# Fitting a nanobody to an N-acetyltransferase domain-containing protein

A tyrosine, set between an aspartate and an arginine along one strand, is the landmark of this site on an N-acetyltransferase domain-containing protein. The binder is a nanobody, with both chains numbered sequentially rather than by an antibody scheme. Every structure and binding effect described here is computed, not measured.

Target: MSEPLSIHHDLDGHQFETTVDGDRAYLSYMDLGKQTLDIYRTFVPNSLRGRGIAAALTKTALEYADRMGYTVIASCSYVERYMARTEGPAEQD

Starting nanobody: QVKLEESGGGLVQAGRSLRLSCAASEHIPSNYVLGWFRQAPGKERESVAVISVSDGKPSYADSVKGRFTISRDNAKKTLYLQMNSLKPEDTAVYYCAAIDSTPDGEVSWGQGTQVTVSS

Predicted starting complex, target first:
């Protein structure tokens, strides 16, 4: 089992990011005002694929948005699909 | 890899308008997000407006909402940014981007076009 991910929220850069084995993965959003965020990109370099990092970044961003009262729009197709398939279950796990 | 070429930048007085264009070398697949970003001297690049290719729905940074409009012409493979009511704080190099929204996808960037708004 690899070590737990450490995900950093770069508030000024509008990104959630993590560095694993020297490679950086991140999720980018845009603040639209009126308590609304648009997540428009999720990036995981090829060297880090298969470790669930895109899902972890997405989960972290959505939990942040929920805590802070943001509505989320997903321009990023990965995040759109993630939100569609995770209705409900993430709360218990 | 798609090539992007911006045009339409220049020097303009505050309160006036400019229209930026971004020509793509090839048709952009539906899983892409297209966008305009900008970078002012000494600042990090920031997102200005994005548009999802699949549904055509735009999103705007709060600082430009109501003033800027992103749009596309699929037949011409061109992305536009209409910038109205320009302010000196809009001064930046503006970049067009094509974002493959799969997690291992890359971003294609244009060369940038300078927009300078004088007071």
């Amino acid at each position: 089992m690899s070590e737990p991910l450490s995900i950093h929220h770069d508030l000024d850069g509008h990104q959630f990011e993590t560095t694993v084995d020297g490679d950086r993965a991140y999720l980018s959003y845009m603040d639209l005002g009126k308590q609304t965020l648009d997540i428009y990109r999720t990036f995981v370099p090829n060297s880090l694929r298969g470790r669930g990092i895109a899902a972890a970044l997405t989960k972290t961003a959505l939990e942040y948005a929920d805590r802070m009262g943001y509505t989320v729009i997903a321009s990023c197709s990965y995040v759109e699909r993630y939100m569609a398939r995770t209705e409900g279950p993430a709360e218990q796990d | 890899q798609v090539k992007l070429e911006e045009s339409g930048g220049g020097l303009v007085q505050a309160g006036r308008s400019l229209r930026l264009s971004c020509a793509a070398s090839e048709h952009i697949p539906s899983n892409y997000v297209l966008g305009w970003f900008r970078q002012a001297p000494g600042k990090e690049r920031e997102s200005v407006a994005v548009i999802s290719v699949s549904d055509g729905k735009p999103s705007y940074a709060d600082s430009v909402k109501g003033r800027f409009t992103i749009s596309r012409d699929n037949a011409k493979k061109t992305l536009y940014l209409q910038m109205n009511s320009l302010k000196p704080e809009d001064t930046a190099v503006y970049y067009c981007a094509a974002i493959d929204s799969t997690p291992d996808g890359e971003v294609s960037w244009g060369q940038g076009t300078q927009v300078t708004v004088s007071s």

The nanobody's Phe37, Ser47, Val50 and Ile99 gather around the target's Tyr40, while CDR3 reaches toward the target's Val44, Arg49 and Ser77. Each trial is compared with the parent, the best design so far. Replacements are always in the nanobody.

## Pro103→Glu

Pro103→Glu leaves predicted binding about unchanged. The CDR3 proline rests against the target's Val44, Ala54 and Tyr78, with a backbone hydrogen bond to Val44. Glutamate gives up only the Val44 packing, and neighboring residues gain hydrogen bonds to target Thr42, Ser77 and Tyr78, perhaps compensating. The parent stays.

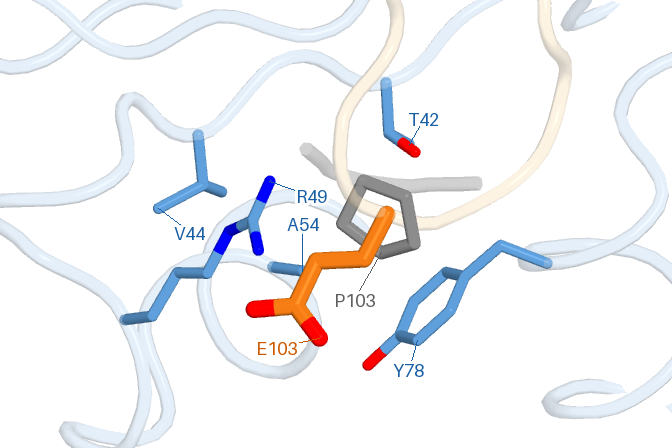
Pro103→Glu near target Val44, Ala54 and Tyr78, with the old side chain gray, the new orange and target residues blue. Dashes in these pictures mark polar contacts in a single prediction; the text counts only contacts that most of the models share.

## Ile99→Val

If Ile99→Val is introduced, the prediction is severe impairment. The CDR3 isoleucine lies against the target's Tyr40 and Arg41; with valine, no reliable complex emerges. One carbon shorter, it may fail to fill that space. Isoleucine is retained.

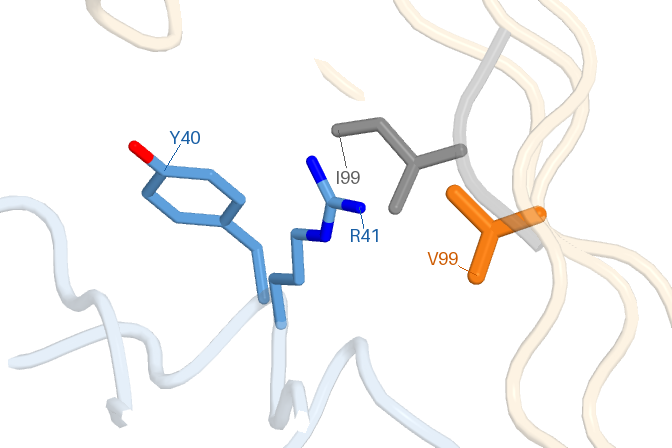
Ile99→Val beside target Tyr40 and Arg41.

## Val50→Tyr, Ile99→Leu and Gly105→Ser

Predicted affinity for the Val50→Tyr, Ile99→Leu, Gly105→Ser variant falls sharply. In the parent, CDR2's Val50 meets target Met30 and Tyr40, Ile99 meets Tyr40 and Arg41, and CDR3's Gly105 hydrogen-bonds to Arg41 through its backbone. The variant's placement is too uncertain to blame any one replacement, and all are dropped.

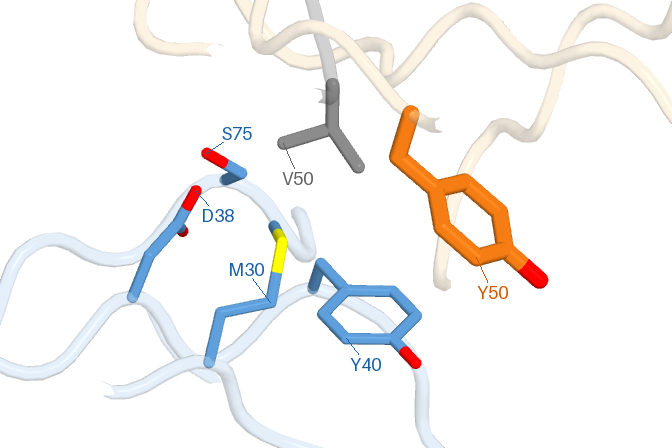
Val50→Tyr among target Met30, Asp38 and Tyr40.

## Asn31→Ser, Ser52→Pro and Ser59→Ala

Asn31→Ser, Ser52→Pro and Ser59→Ala together greatly weaken predicted binding, leaving no dependable arrangement. CDR1's Asn31 and CDR2's Ser52 only graze the target, whereas Ser59 hydrogen-bonds to its Asp38. Alanine cannot supply that hydroxyl and proline could distort CDR2, but the effects are inseparable. None is kept.

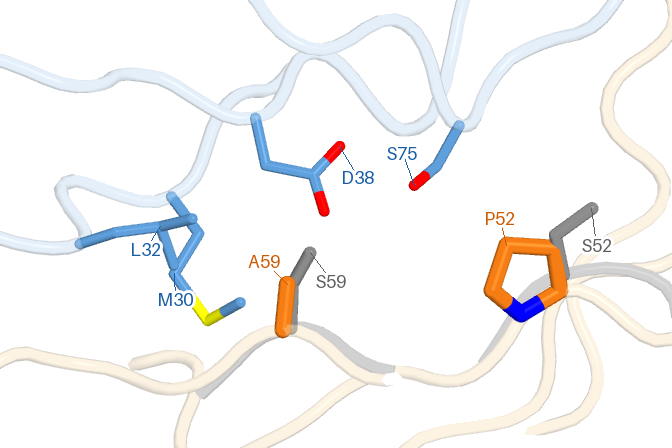
Ser59→Ala and Ser52→Pro near target Leu32, Asp38 and Ser75.

## Thr102→Asp

With Thr102→Asp, the predicted verdict is improvement. The CDR3 threonine merely brushes target Thr42, whereas aspartate forms a salt bridge with Arg81. That charge pairing plausibly outweighs a hydrogen bond lost between the nanobody's Ser101 and target Ser77. This becomes the parent.

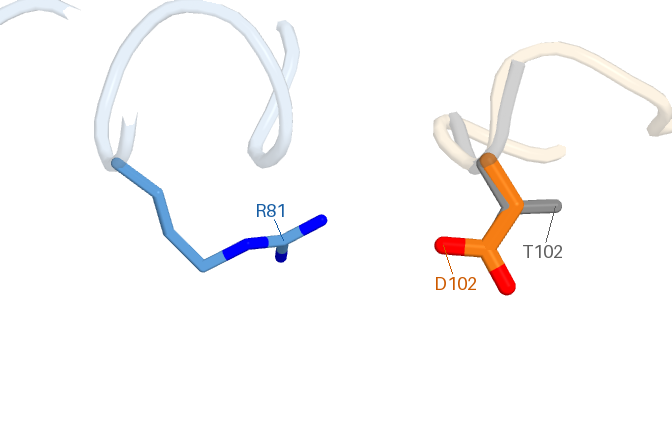
Thr102→Asp with target Arg81.

## Val50→Thr, Ser101→Arg and Asp104→Phe

Computed affinity drops steeply for Val50→Thr, Ser101→Arg and Asp104→Phe combined, and no convincing complex forms. Threonine brings polarity toward the target's Met30 and Tyr40, arginine adds bulk by Cys76 and Ser77, and phenylalanine cannot keep Asp104's salt bridge to Arg49. Any could contribute; the parent stands.

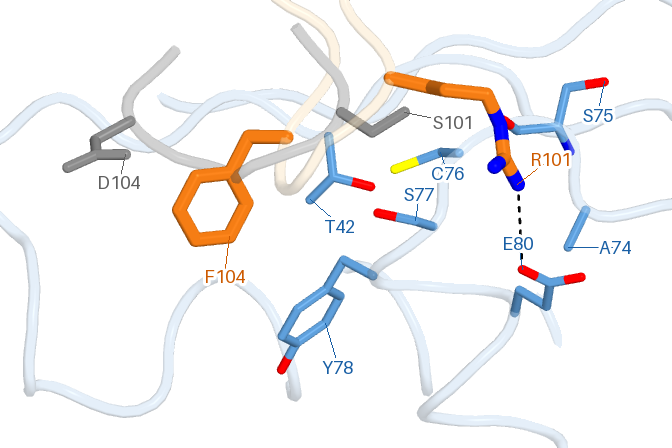
Ser101→Arg and Asp104→Phe, with target Cys76, Ser77 and Tyr78.

## Asn31→His, Val50→Asn and Asp104→His

Asn31→His, Val50→Asn and Asp104→His leave modelled binding far weaker, with the nanobody's position unresolved. Asn31 has little contact to lose, so the likelier suspects are a polar amide facing target Met30 and Tyr40 and the missing negative charge opposite Arg49. The set is discarded.

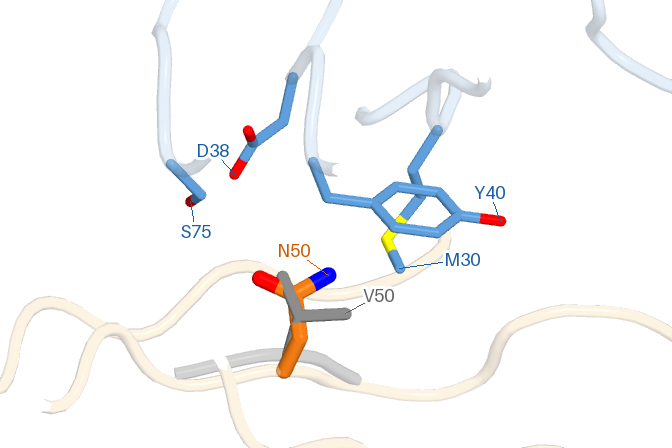
Val50→Asn near target Met30 and Tyr40, with the variant laid onto the parent's pose.

## Pro103→Tyr

Introducing Pro103→Tyr is predicted to impair binding badly. The contacts with target Val44, Ala54 and Tyr78 vanish, backbone hydrogen bond included, and tyrosine just skims Arg49. Since flexible glutamate is tolerated, the bulky ring probably does not fit. Proline remains.

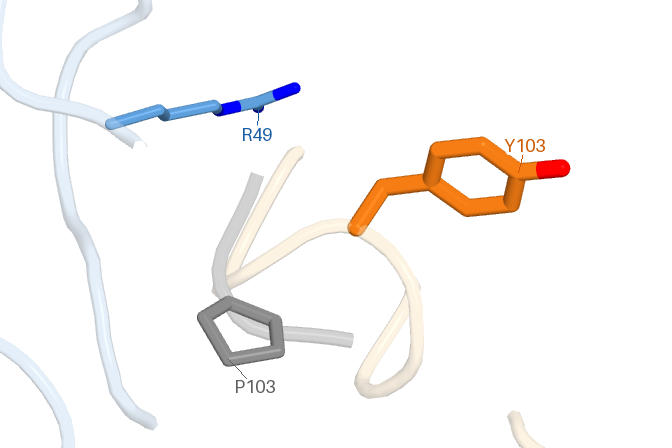
Pro103→Tyr by target Arg49, with the parent laid onto the variant's pose.

## Ser52→Lys, Asp55→Ser and Asp104→Glu

Predicted affinity for the Ser52→Lys, Asp55→Ser, Asp104→Glu variant goes up. Where serine hardly reaches target Ser75, lysine lies against it, hydrogen-bonds to its backbone and to Ser77, and pairs with Glu80. Position 55 in CDR2 makes no lasting contact either way, and Glu104 preserves the Arg49 salt bridge. The lysine's contacts are suggestive, but its contribution is not isolated. All three enter the parent.

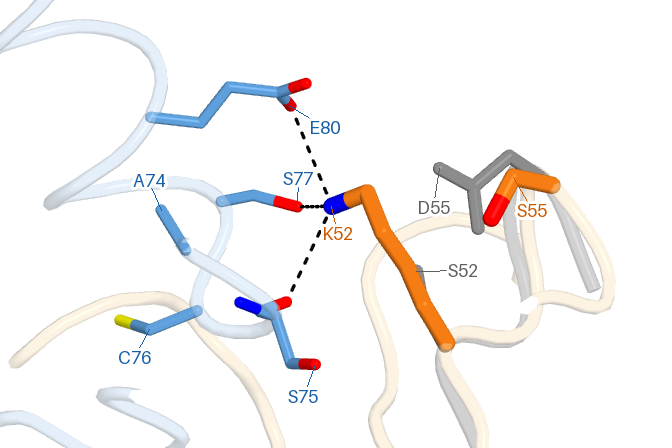
Ser52→Lys and Asp55→Ser near target Ser75, Ser77 and Glu80.

## Gly105→Met

Gly105→Met makes little difference to computed binding. The hydrogen bond to target Arg41 comes from the backbone and survives, while methionine adds no contact of its own, suggesting that it points away. Glycine stays.

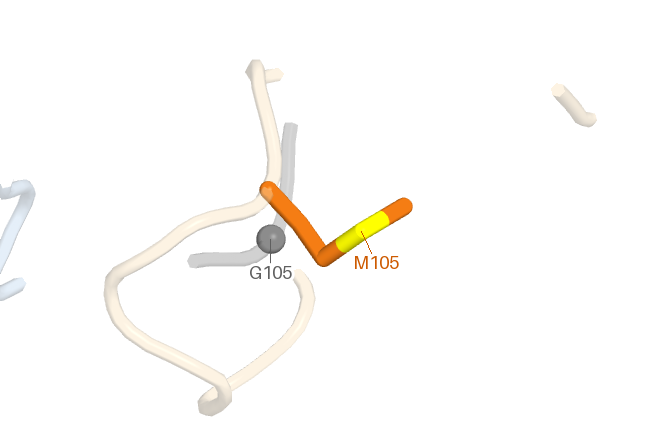
Gly105→Met, with no target residue close enough to draw.

## Ser59→Arg

If Ser59→Arg is made, the expected result is weaker binding. Arginine still touches target Leu32 and Asp38 and also reaches Ile73, but it loses serine's hydrogen bond to Asp38 and forms no salt bridge. A short donor seems to suit this spot better than a long cation, and serine is kept.

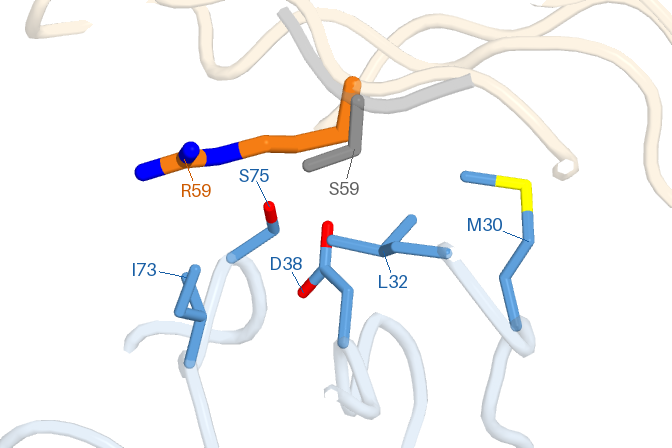
Ser59→Arg among target Leu32, Asp38 and Ile73.

## Ile99→Leu

Predicted affinity for the Ile99→Leu variant stays about the same. Leucine maintains the contacts with target Tyr40 and Arg41. Set beside the valine result, this suggests that hydrophobic size matters more than branching. The parent is unchanged.

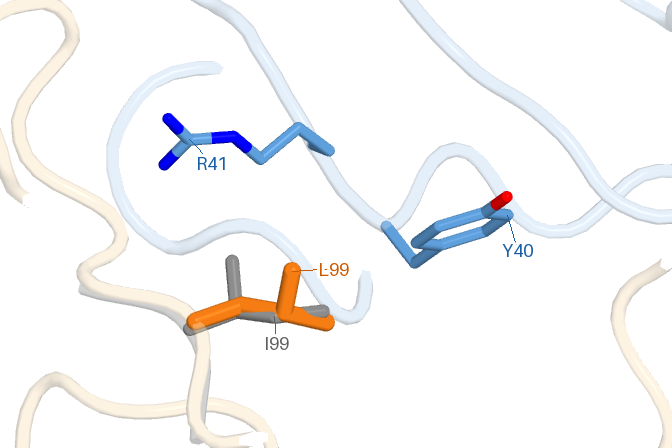
Ile99→Leu beside target Tyr40 and Arg41.

## Val50→Ser

Val50→Ser weakens predicted binding. Serine loses target Tyr40 and makes only glancing contact with Met30 and Asp38, while the nanobody's Lys52 lets go of its hydrogen bond to Ser77. A small polar side chain probably leaves this hydrophobic patch underfilled, so valine remains.

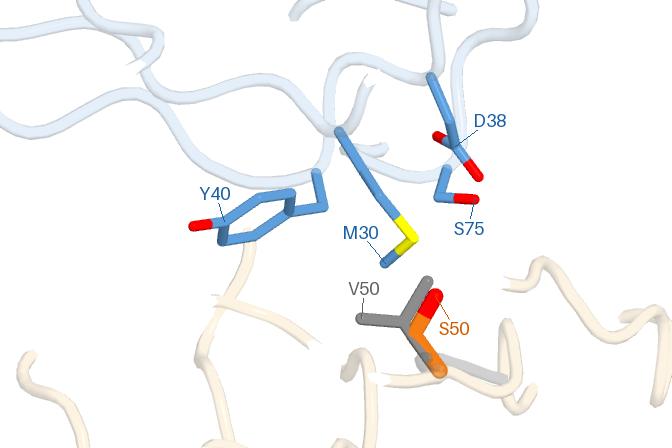
Val50→Ser among target Met30, Asp38 and Tyr40.

## Ser101→Arg

With Ser101→Arg alone, the prediction is a large impairment. The CDR3 serine nestles against target Cys76 and Ser77, hydrogen-bonding to the latter's backbone. Arginine yields no trustworthy complex, probably for lack of room, which could also explain the earlier combination containing it. It is not adopted.

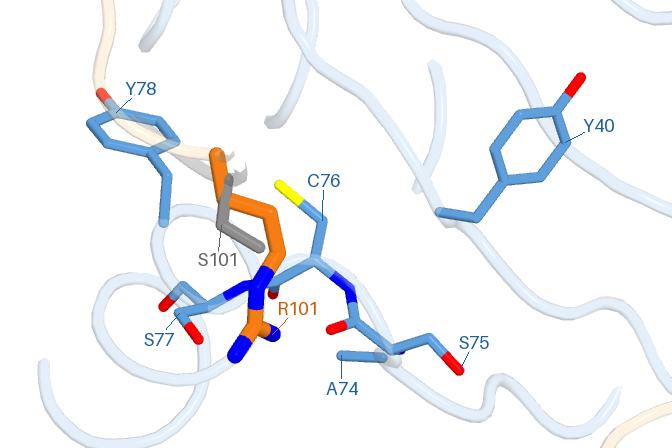
Ser101→Arg near target Cys76 and Ser77, with the variant laid onto the parent's pose.

## Val50→Tyr

Modelled affinity for the Val50→Tyr variant holds roughly level. Tyrosine covers target Met30 and Tyr40 and adds hydrogen bonds to Asp38. Meanwhile the nanobody's Ser59 loses its packing with Asp38, and Lys52 its bond to Ser77, perhaps cancelling the gain. Valine stays. The earlier loss with Tyr50, Leu99 and Ser105 may therefore reflect Ser105, the combination or the different parent.

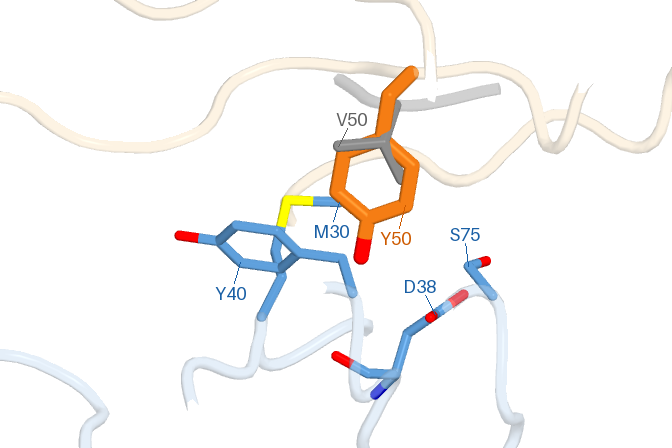
Val50→Tyr among target Met30, Asp38 and Tyr40.

## Ser101→Gly

Ser101→Gly improves predicted binding. Glycine gives up serine's hydrogen bond and only brushes target Cys76, Ser77 and Tyr78. Elsewhere, the nanobody's Asn31 backbone gains a bond to Ser77 and Pro103 meets Thr42, though Lys52 loses its bond to Ser77 and Asp62 its bond to Asp31. The contacts alone do not explain the gain, but relief of crowding would fit the arginine result. Glycine is carried forward.

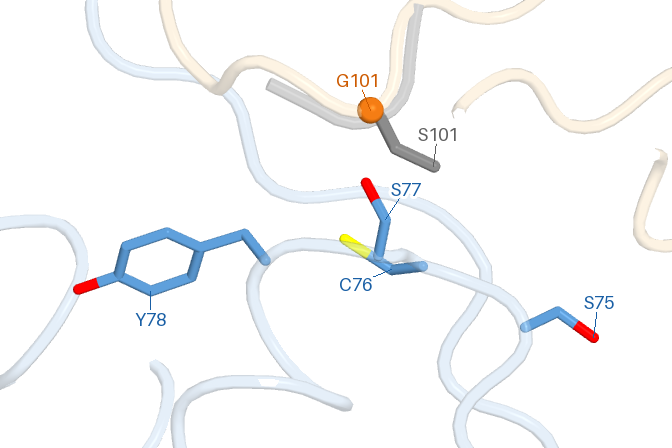
Ser101→Gly beside target Cys76, Ser77 and Tyr78.

## The resulting design

The best design carries Ser52→Lys, Asp55→Ser, Ser101→Gly, Thr102→Asp and Asp104→Glu. It is predicted to bind far better than the starting nanobody, with a confidently modelled interface.

Final nanobody: QVKLEESGGGLVQAGRSLRLSCAASEHIPSNYVLGWFRQAPGKERESVAVIKVSSGKPSYADSVKGRFTISRDNAKKTLYLQMNSLKPEDTAVYYCAAIDGDPEGEVSWGQGTQVTVSS

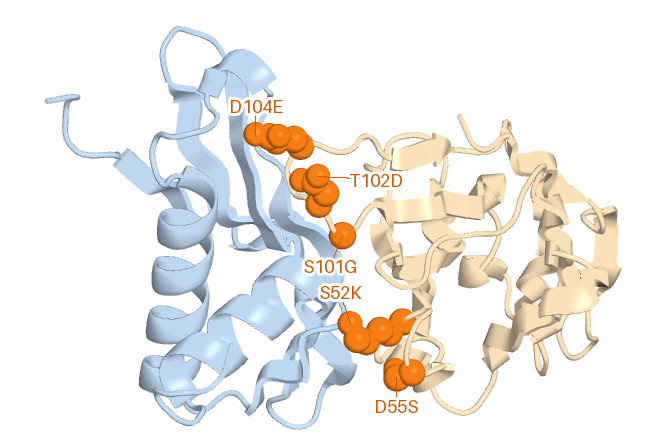
The whole complex, target pale blue and nanobody pale orange, with side chains that differ from the start as orange spheres.

## What this target wants

The predictions favor hydrophobic cover around the target's Met30, Tyr40 and Arg41: valine or tyrosine at nanobody position 50, and isoleucine or leucine at 99. Ser59 suits the target's Asp38. In CDR3 they favor glycine at 101, and proline or glutamate at 103 with its backbone bonded to target Val44.

They also favor complementary charges: an acid at 104 facing Arg49 and lysine at 52 facing Glu80, although neither position is varied alone. Aspartate at 102 is favored too, though its Arg81 salt bridge is not evident in the final model.

The replacements to avoid, on these predictions, are those that shrink the hydrophobic cover, such as Ser50 or Val99, and those that put bulk where space seems limited, such as Arg59, Arg101 or Tyr103.